User: What surface does this minibinder cover on its target, a C_GCAxxG_C_C family protein from Anaerosporomusa subterranea?

Target: MERKDMATEVFGRGLTCSQAVAVAFAEHYGIDPDTILKLSRGFGGGMGGMGGQCGAVSGAYMVIGMGYDPTDPVAKGKVYEKVQEFTRKFRERHSELNCNVLLGCDISSAEGKALMKEKNLRETHCACFVKDSVDIAEEVLGLRS

Starting binder, 67 residues: QLSKEEKKKKVLERAKSILEFAKRYGFKPKKNARFLATLAVASQDIEYTEEEYKEFMNAAIELIKKN

The two are predicted to dock like this:
């Protein structure tokens, strides 16, 4: 079973894009998935529902950080390089990082929320961002076999 | 839109199905009961009162731990 498929199932059940991406790596790092869900929740809806940075991207940044020793003085540079590599690959696929821009509406507004439901943007767009973010994070971290 | 009884039925059905998810992705029901219950209760379409959420989470946790 692929990690991106697990993330898609978690997202489809109604959890945030940031939760779905981040929790998909819990088992790999030996981290309590409940803890990851708590830490990542605030980054949903482009950070607190404000339509800023896509939560799938933020979730991937958390995952990249989990892969490095926090006290290793060279680890910061490696984490930032991987974050930059992830970001380039995500932009190659989707051009943008901003949730409102990616979806074409202001998701914090009543009109934007109505449009999301009407066009099913969660399933037609956000699910792809979740799946792609997991896929790219695995590639960047060398977790594919 | 759904009555409390209908919401609880859906949650418990989802809690049973989440055991297949747990097997598929390597989560142990007793160790990960709260996480799996969270997935069973989570919904795009169902709104819960605070009391309903607490009740349904506890019911899902108990069902998952039994299996």
């Amino acid at each position: 079973m692929e990690r991106k498929d697990m993330a898609t199932e978690v997202f489809g059940r109604g959890l945030t894009c940031s939760q779905a991406v981040a929790v998909a790596f819990a088992e790999h790092y030996g981290i309590d998935p409940d803890t990851i869900l708590k830490l990542s929740r605030g980054f949903g809806g482009g950070m607190g529902g404000m339509g800023g940075q896509c939560g799938a991207v933020s979730g991937a940044y958390m995952v990249i950080g989990m892969g490095y020793d926090p006290t290793d003085p060279v680890a910061k540079g490696k984490v930032y390089e991987k974050v930059q590599e992830f970001t380039r690959k995500f932009r190659e696929r989707h051009s943008e990082l901003n949730c409102n821009v990616l979806l074409g509406c202001d998701i914090s507004s009543a009109e934007g929320k109505a449009l999301m439901k009407e066009k099913n943007l969660r399933e037609t767009h956000c699910a792809c961002f979740v799946k792609d973010s997991v896929d790219i994070a695995e590639e960047v971290l060398g977790l594919r076999s | 839109q759904l009555s409390k009884e209908e919401k609880k039925k859906k949650v418990l059905e989802r809690a049973k199905s989440i055991l297949e998810f747990a097997k598929r992705y390597g989560f142990k029901p007793k160790k990960n009961a709260r996480f799996l219950a969270t997935l069973a209760v989570a919904s795009q379409d169902i709104e819960y009162t605070e009391e309903e959420y607490k009740e349904f989470m506890n019911a899902a946790i108990e069902l998952i731990k039994k299996n």

Advisor: It covers a mostly helical patch. The target's Met6, Val10, Leu15, Val23, Pro33 and Leu37 offer nonpolar surface, while its Glu9, Arg13, Asp34 and Arg122 offer charges. The binder meets them with two helices and adjoining loops. All structures here, and every gain, loss or lack of change, are computed estimates rather than measurements.

User: Each step applies substitutions to the current lead, the best binder so far. What happens with phenylalanine 21 to valine and arginine 24 to lysine?

Advisor: This variant is predicted to bind much worse. In the binder's first helix, Phe21 rests on the target's Met6, Glu9 and Val10, and Arg24 forms a salt bridge with that same glutamate. Valine may be too short to replace the ring, but the variant has no reliable placement, so its contacts are unknown. The starting design stays.

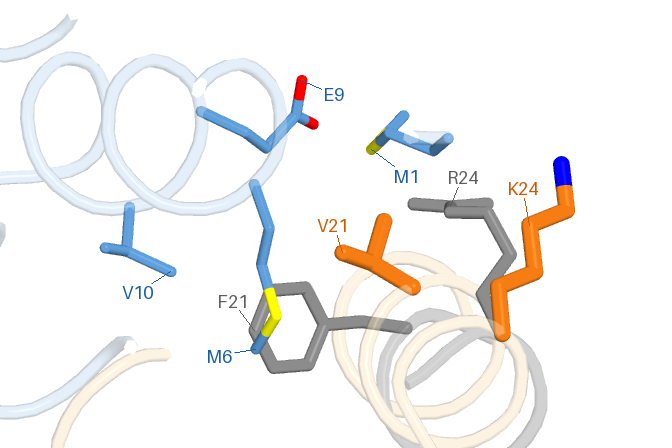
Phenylalanine 21 to valine and arginine 24 to lysine near target Met1, Met6, Glu9 and Val10, with old side chains gray, new ones orange and target residues blue. The close-ups each come from a single predicted structure, whose polar contacts are dashed; the discussion ignores those that don't recur across predictions.

User: What about isoleucine 18 to glutamine with tyrosine 25 to leucine?

Advisor: The predicted effect is strongly negative. Both sit in the first helix, where Ile18 touches the target's Arg13, and Tyr25 covers its Met1, Met6 and Glu9, hydrogen bonding to the last. Leucine has neither ring nor hydroxyl, which could matter, though no trustworthy complex emerges to confirm it.

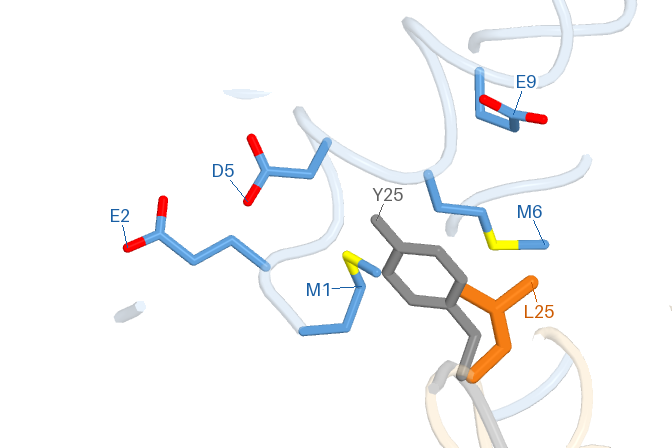
Tyrosine 25 to leucine beside target Met1, Met6 and Glu9.

User: And arginine 24 to lysine, leucine 39 to asparagine and alanine 42 to valine?

Advisor: The modelled interaction gets much weaker, with no dependable binding position. On the binder's second helix, Leu39 lies against the target's Val10 and Leu15, and Ala42 also meets Leu15. Asparagine may be too polar for that patch, and valine may crowd it.

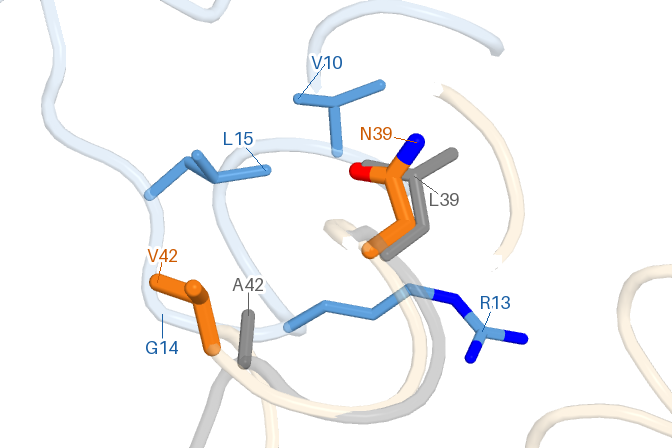
Leucine 39 to asparagine and alanine 42 to valine, overlaid on the earlier pose near target Val10 and Leu15.

User: How do arginine 24 to lysine, tyrosine 25 to phenylalanine and glutamine 44 to aspartate fare?

Advisor: They are predicted to impair binding. The binder's loop residue Gln44 touches the target's Arg122 and hydrogen bonds to its Glu123 and Gly12 backbone. Aspartate is shorter and might repel Glu123, while phenylalanine lacks the hydroxyl that reaches Glu9. With the placement uncertain, no single cause stands out.

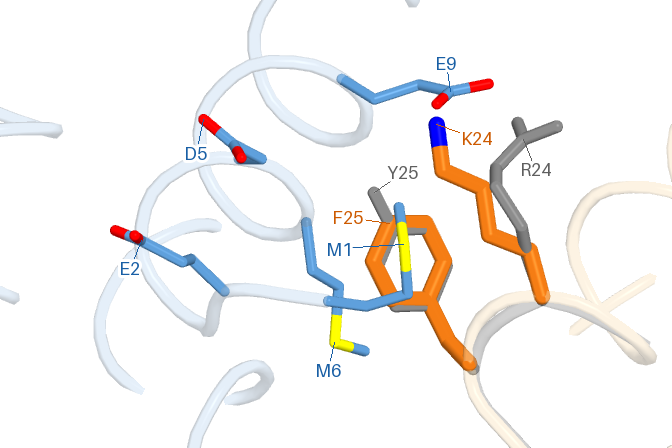
Tyrosine 25 to phenylalanine and arginine 24 to lysine near target Met1, Met6 and Glu9.

User: Suppose we take phenylalanine 21 to glutamine, tyrosine 25 to leucine and alanine 42 to leucine.

Advisor: That design is predicted to bind far worse and finds no convincing fit. It removes both first-helix rings from the target's Met6 and adds bulk beside its Leu15, either of which could disrupt packing. The starting design remains the current lead.

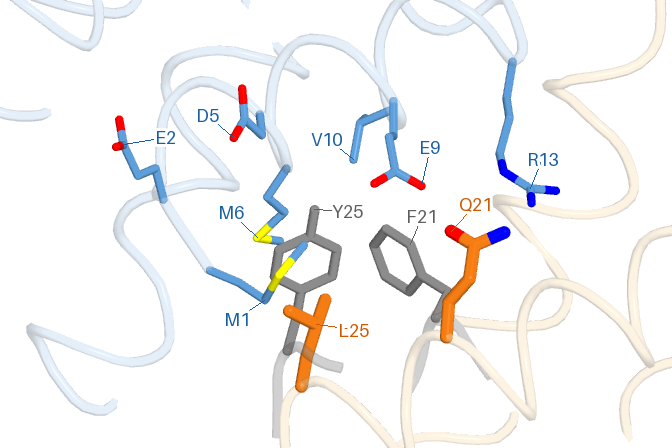
Tyrosine 25 to leucine and phenylalanine 21 to glutamine, overlaid on the earlier pose near target Met6, Glu9 and Val10.

User: What of arginine 14 to glutamate, threonine 38 to asparagine and glutamine 44 to glutamate?

Advisor: These are predicted to improve binding, and all three carry forward. In the first helix, Arg14 has no steady partner, whereas Glu14 forms a salt bridge with the target's Arg13. In the second, Thr38 only grazes the surface, whereas Asn38 hydrogen bonds to the target's Asp34. Glu44 trades glutamine's hydrogen bonds for a salt bridge with the target's Arg122.

The binder's Ser17 also gains a hydrogen bond to Arg13, while its Ser43 loses a backbone bond there. Better matching of charges is a plausible explanation, but no substitution can be credited alone.

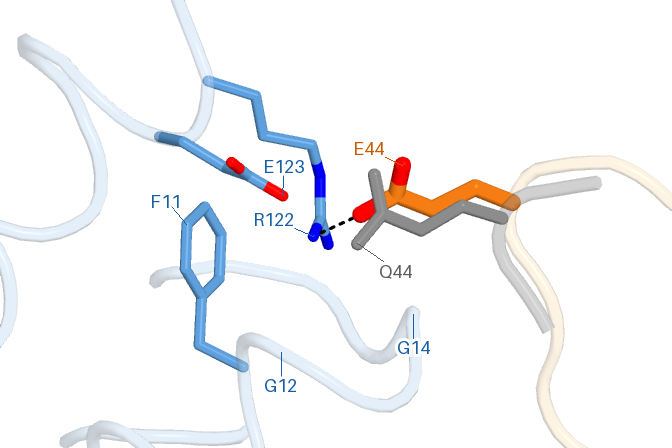
Glutamine 44 to glutamate near target Gly12, Arg122 and Glu123.

User: From there, what do asparagine 38 to valine and glutamate 44 to tyrosine do?

Advisor: The modelled interaction gets weaker, so the current lead stays. Val38 loses the hydrogen bond to the target's Asp34 and merely brushes its Leu15 and Leu37. Tyr44 still touches Arg122 but cannot form a salt bridge. The binder's Ala42 loses its contact with Leu15, and its Arg34 pairs with the target's Asp34 while approaching the similarly charged Lys38. The losses apparently outweigh that new pairing.

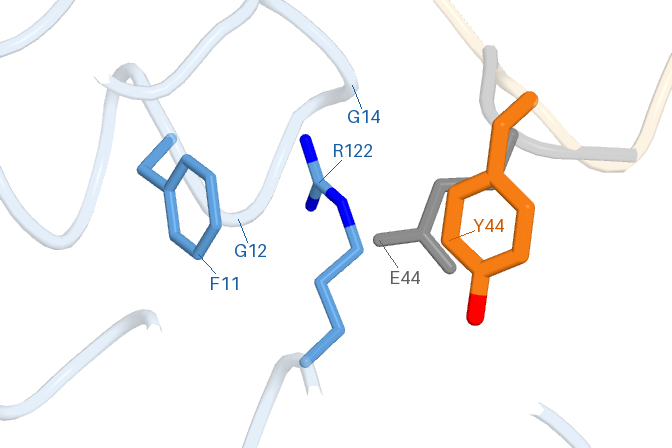
Glutamate 44 to tyrosine near target Gly12 and Arg122.

User: How about phenylalanine 27 to isoleucine, leucine 39 to aspartate and serine 43 to tryptophan?

Advisor: The predicted effect is heavily negative, and the binder has no credible placement. In the current lead, the loop residue Phe27 contacts the target's Met6 and Pro33, while Ser43 skims its Arg13 and Gly14. Isoleucine shrinks the first and tryptophan greatly enlarges the second. Asp39 would also put a charge against nonpolar Val10 and Leu15, which is usually costly.

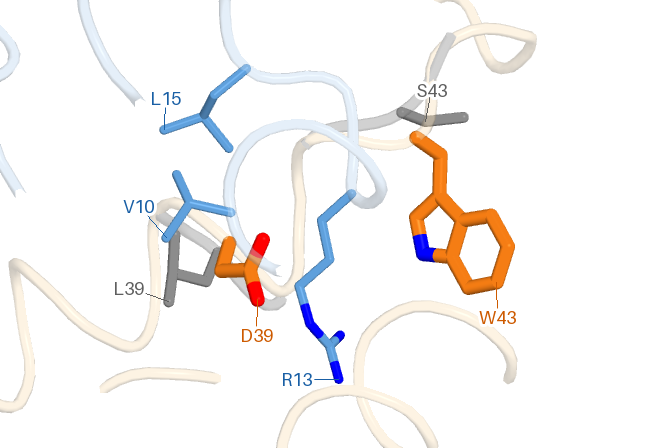
Leucine 39 to aspartate and serine 43 to tryptophan, overlaid on the earlier pose near target Val10, Arg13 and Leu15.

User: And phenylalanine 21 to methionine with tyrosine 25 to arginine?

Advisor: The pair is predicted to impair binding severely. Methionine is nonpolar, and arginine could in principle pair with the target's Glu9, yet no reliable complex forms. Flexible chains may be poor replacements for flat rings over the target's Met6.

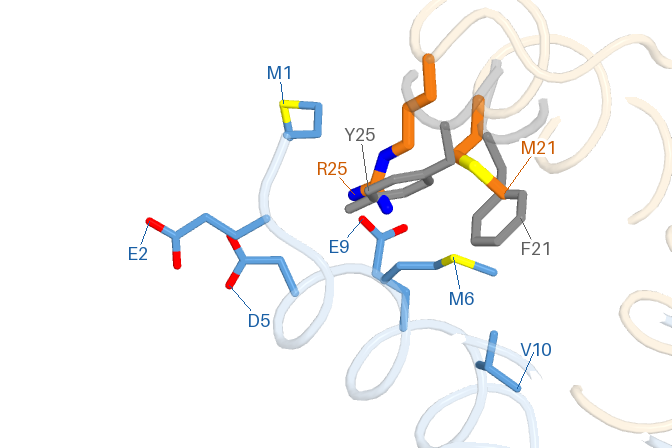
Tyrosine 25 to arginine and phenylalanine 21 to methionine near target Met6, Glu9 and Val10.

User: What follows from glutamate 14 to asparagine, leucine 39 to arginine and serine 43 to glutamine?

Advisor: The modelled interaction gets far weaker, and the binder's position is unresolved. Asn14 cannot keep the salt bridge to the target's Arg13, and Arg39 would bring positive charge to its Val10 and Leu15. Every polar replacement for Leu39 fares badly, though always alongside other substitutions.

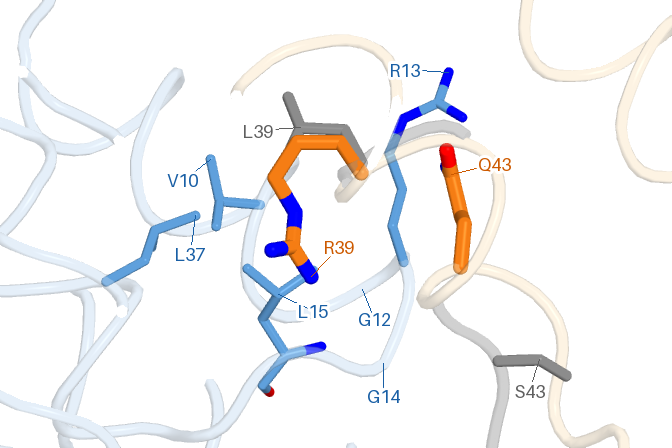
Leucine 39 to arginine and serine 43 to glutamine, overlaid on the earlier pose near target Val10, Arg13 and Leu15.

User: What about glutamate 14 to arginine and phenylalanine 21 to tyrosine?

Advisor: This variant is predicted to bind much worse, without a dependable fit. Arg14 replaces a partner for the target's Arg13 with a like charge. The starting design also has Arg14 and does dock, however, so tyrosine's added hydroxyl may be poorly accommodated near the target's Met6 and Val10.

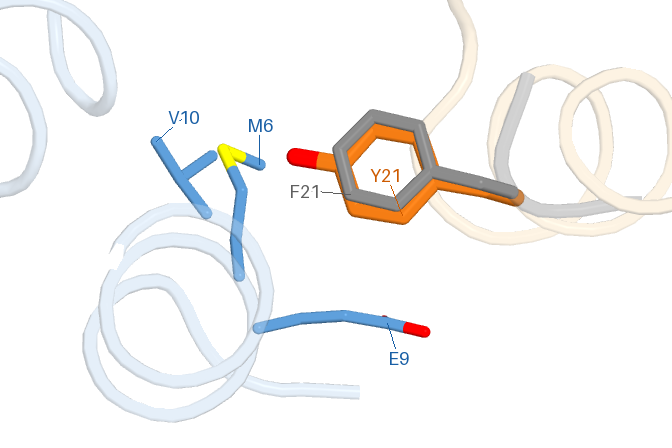
Phenylalanine 21 to tyrosine beside target Met6, Glu9 and Val10.

User: And glutamate 14 to glutamine, phenylalanine 21 to histidine and asparagine 38 to serine?

Advisor: The predicted effect is sharply negative. Gln14 removes the charge facing the target's Arg13, His21 is a smaller, more polar ring, and Ser38 may fall short of the target's Asp34. These remain guesses, since no trustworthy pose results.

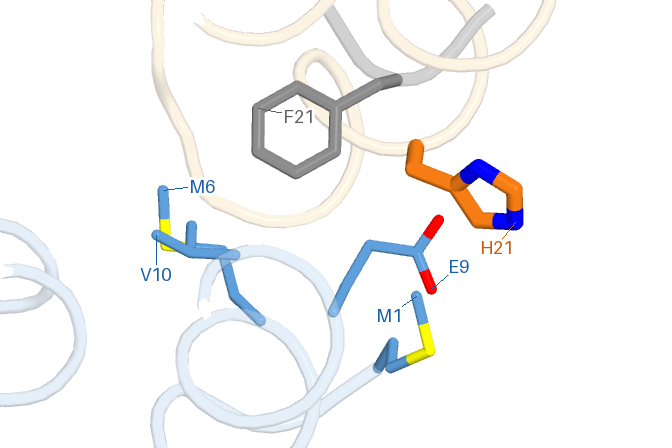
Phenylalanine 21 to histidine beside target Met6, Glu9 and Val10.

User: How do tyrosine 25 to leucine, arginine 34 to alanine and glutamate 44 to isoleucine compare?

Advisor: They are predicted to impair binding greatly, leaving the placement uncertain. They remove the ring over the target's Met1 and Met6, the long second-helix side chain touching its Asp34, and the charge paired with its Arg122. Leu25 again accompanies a large predicted loss, but is never tested alone.

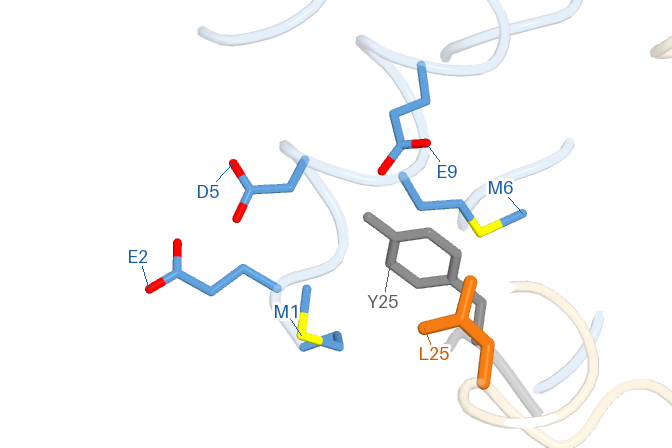
Tyrosine 25 to leucine, overlaid on the earlier pose near target Met1, Met6 and Glu9.

User: What happens with phenylalanine 35 to methionine and asparagine 38 to aspartate?

Advisor: The design is predicted to bind worse, so the current lead is kept. From the second helix, Phe35 reaches the target's Val23, Pro33 and Leu37, whereas Met35 touches Pro33 and Asp34. Asp38 replaces a hydrogen bond to Asp34 with a nearby like charge, and the binder's Glu44 stops packing against Arg122. Poorer nonpolar coverage and repulsion probably both contribute.

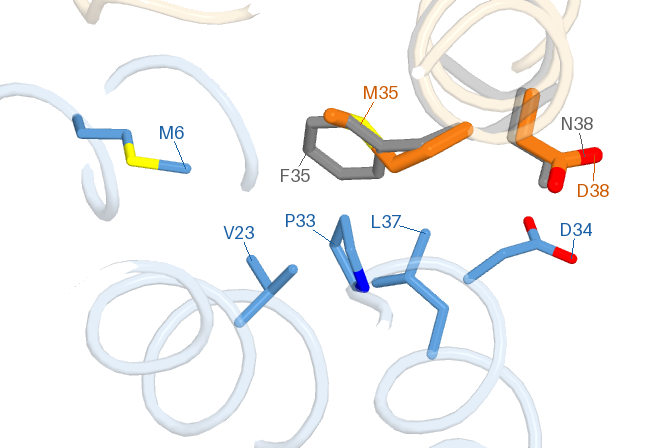
Phenylalanine 35 to methionine and asparagine 38 to aspartate near target Val23, Pro33, Asp34 and Leu37.

User: What about isoleucine 18 to alanine with glycine 26 to glutamine?

Advisor: The predicted effect is positive, and this becomes the current lead. Ala18 has only faint contact with the target's Arg13, where isoleucine packs against it, but the binder's Leu39 now touches that arginine and hydrogen bonds to it through the backbone. The smaller residue may give Arg13 room to settle. In the loop, Gln26 just grazes the target's Glu27, as glycine does, so the contacts suggest no role for it.

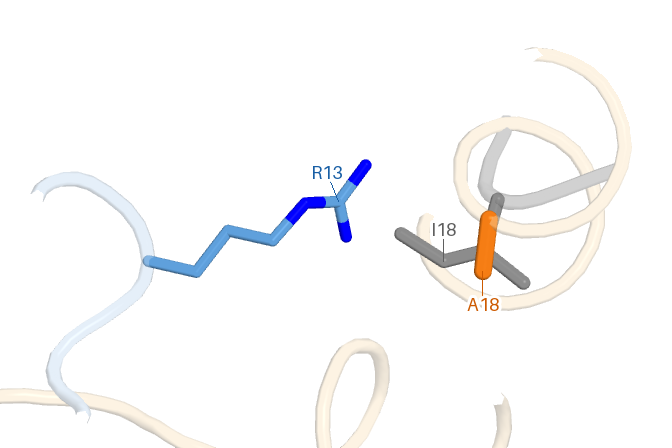
Isoleucine 18 to alanine beside target Arg13.

User: And lysine 7 to leucine, glutamate 13 to lysine and tyrosine 25 to phenylalanine?

Advisor: The predicted effect is neutral, and they are not adopted. Binder positions 7 and 13, in the first helix, have no steady target contact before or after. Phe25 loses Glu9 but keeps the target's Met1 and Met6 and adds Asp5. This suggests the ring matters more than the hydroxyl.

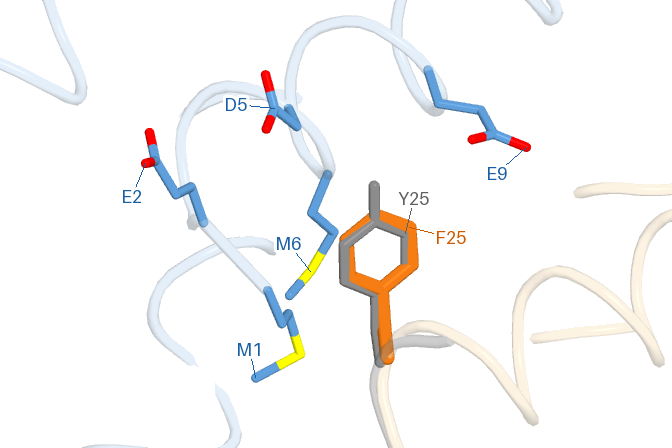
Tyrosine 25 to phenylalanine near target Met1, Asp5, Met6 and Glu9.

User: What do arginine 24 to lysine and glutamate 44 to tyrosine give?

Advisor: The modelled interaction stays about the same, as does the current lead. Lys24 preserves the salt bridge to the target's Glu9 and adds contact with Met1. Tyr44 loses the salt bridge to Arg122 but still lies against it. Both are tolerated here, so their earlier predicted losses may reflect the accompanying substitutions or the different background.

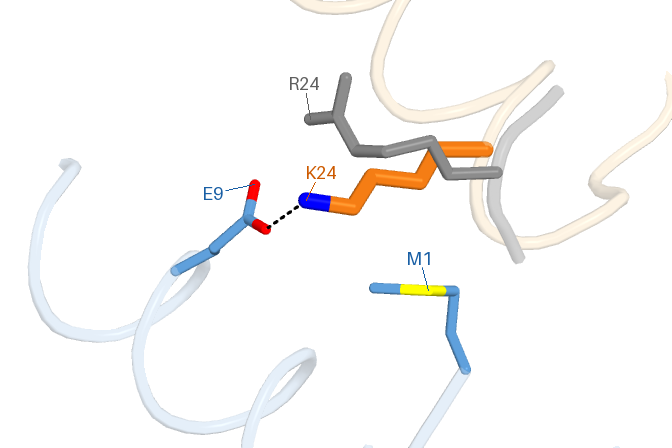
Arginine 24 to lysine beside target Met1 and Glu9.

User: How about glutamine 26 to glycine, phenylalanine 27 to tryptophan and serine 43 to aspartate?

Advisor: This variant is predicted to bind better and takes the lead. In the preceding design Phe27 touches only the target's Met6, while the larger Trp27 also reaches Pro33. The restored Gly26 has no steady contact. Asp43 forms a backbone-to-backbone hydrogen bond with the target's Arg13, which Ser43 only skims.

Elsewhere, the binder's Ala42 gains contact with Gly14, its Leu39 loses the backbone bond to Arg13, and its Arg24 comes near that like charge. Wider coverage and the new bond may outweigh those costs, though their shares cannot be separated.

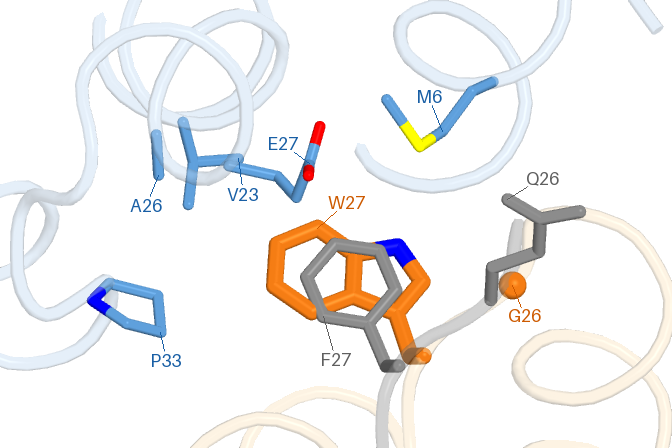
Phenylalanine 27 to tryptophan and glutamine 26 to glycine near target Met6, Glu27 and Pro33.

User: Which design is best overall?

Advisor: That one, which is predicted to bind far better than the start and has a confidently modelled interface. It carries Glu14, Ala18, Trp27, Asn38, Asp43 and Glu44.

Final binder: QLSKEEKKKKVLEEAKSALEFAKRYGWKPKKNARFLANLAVADEDIEYTEEEYKEFMNAAIELIKKN

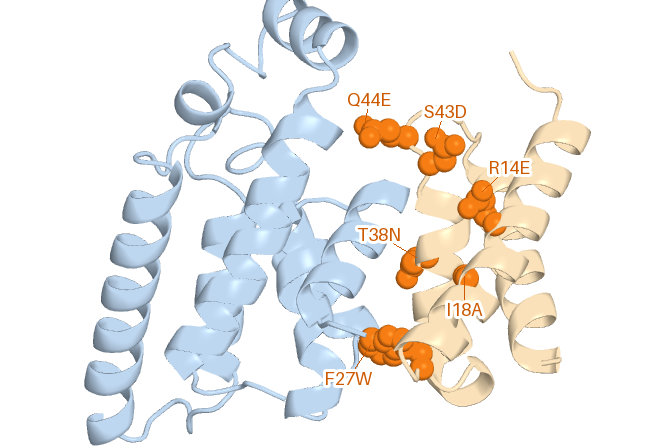
The whole final complex, with the target pale blue, the binder pale orange and side chains that differ from the start as orange spheres.

User: So what does this target want from a binder?

Advisor: The predictions favor a largely aromatic core: binder Phe21 on the target's Met6 and Val10, tyrosine or phenylalanine at 25 over Met1 and Met6, Trp27 across Met6 and Pro33, and Phe35 on Val23, Pro33 and Leu37. Beside these, Leu39 and a small Ala42 cover the target's Leu15.

Around that core they favor complementary polar groups: binder Glu14, Ser17 and the backbone at 43 for the target's Arg13, with a small residue at 18 nearby; arginine or lysine at 24 for Glu9; and Asn38 for Asp34. Glu44 suits Arg122, though tyrosine can be tolerated.

They disfavor replacing Phe21, removing the rings at 25, 27 or 35, making 39 polar, enlarging 42, or placing an acid at 38 against the target's Asp34. Since substitutions always come in groups, each preference is an inference.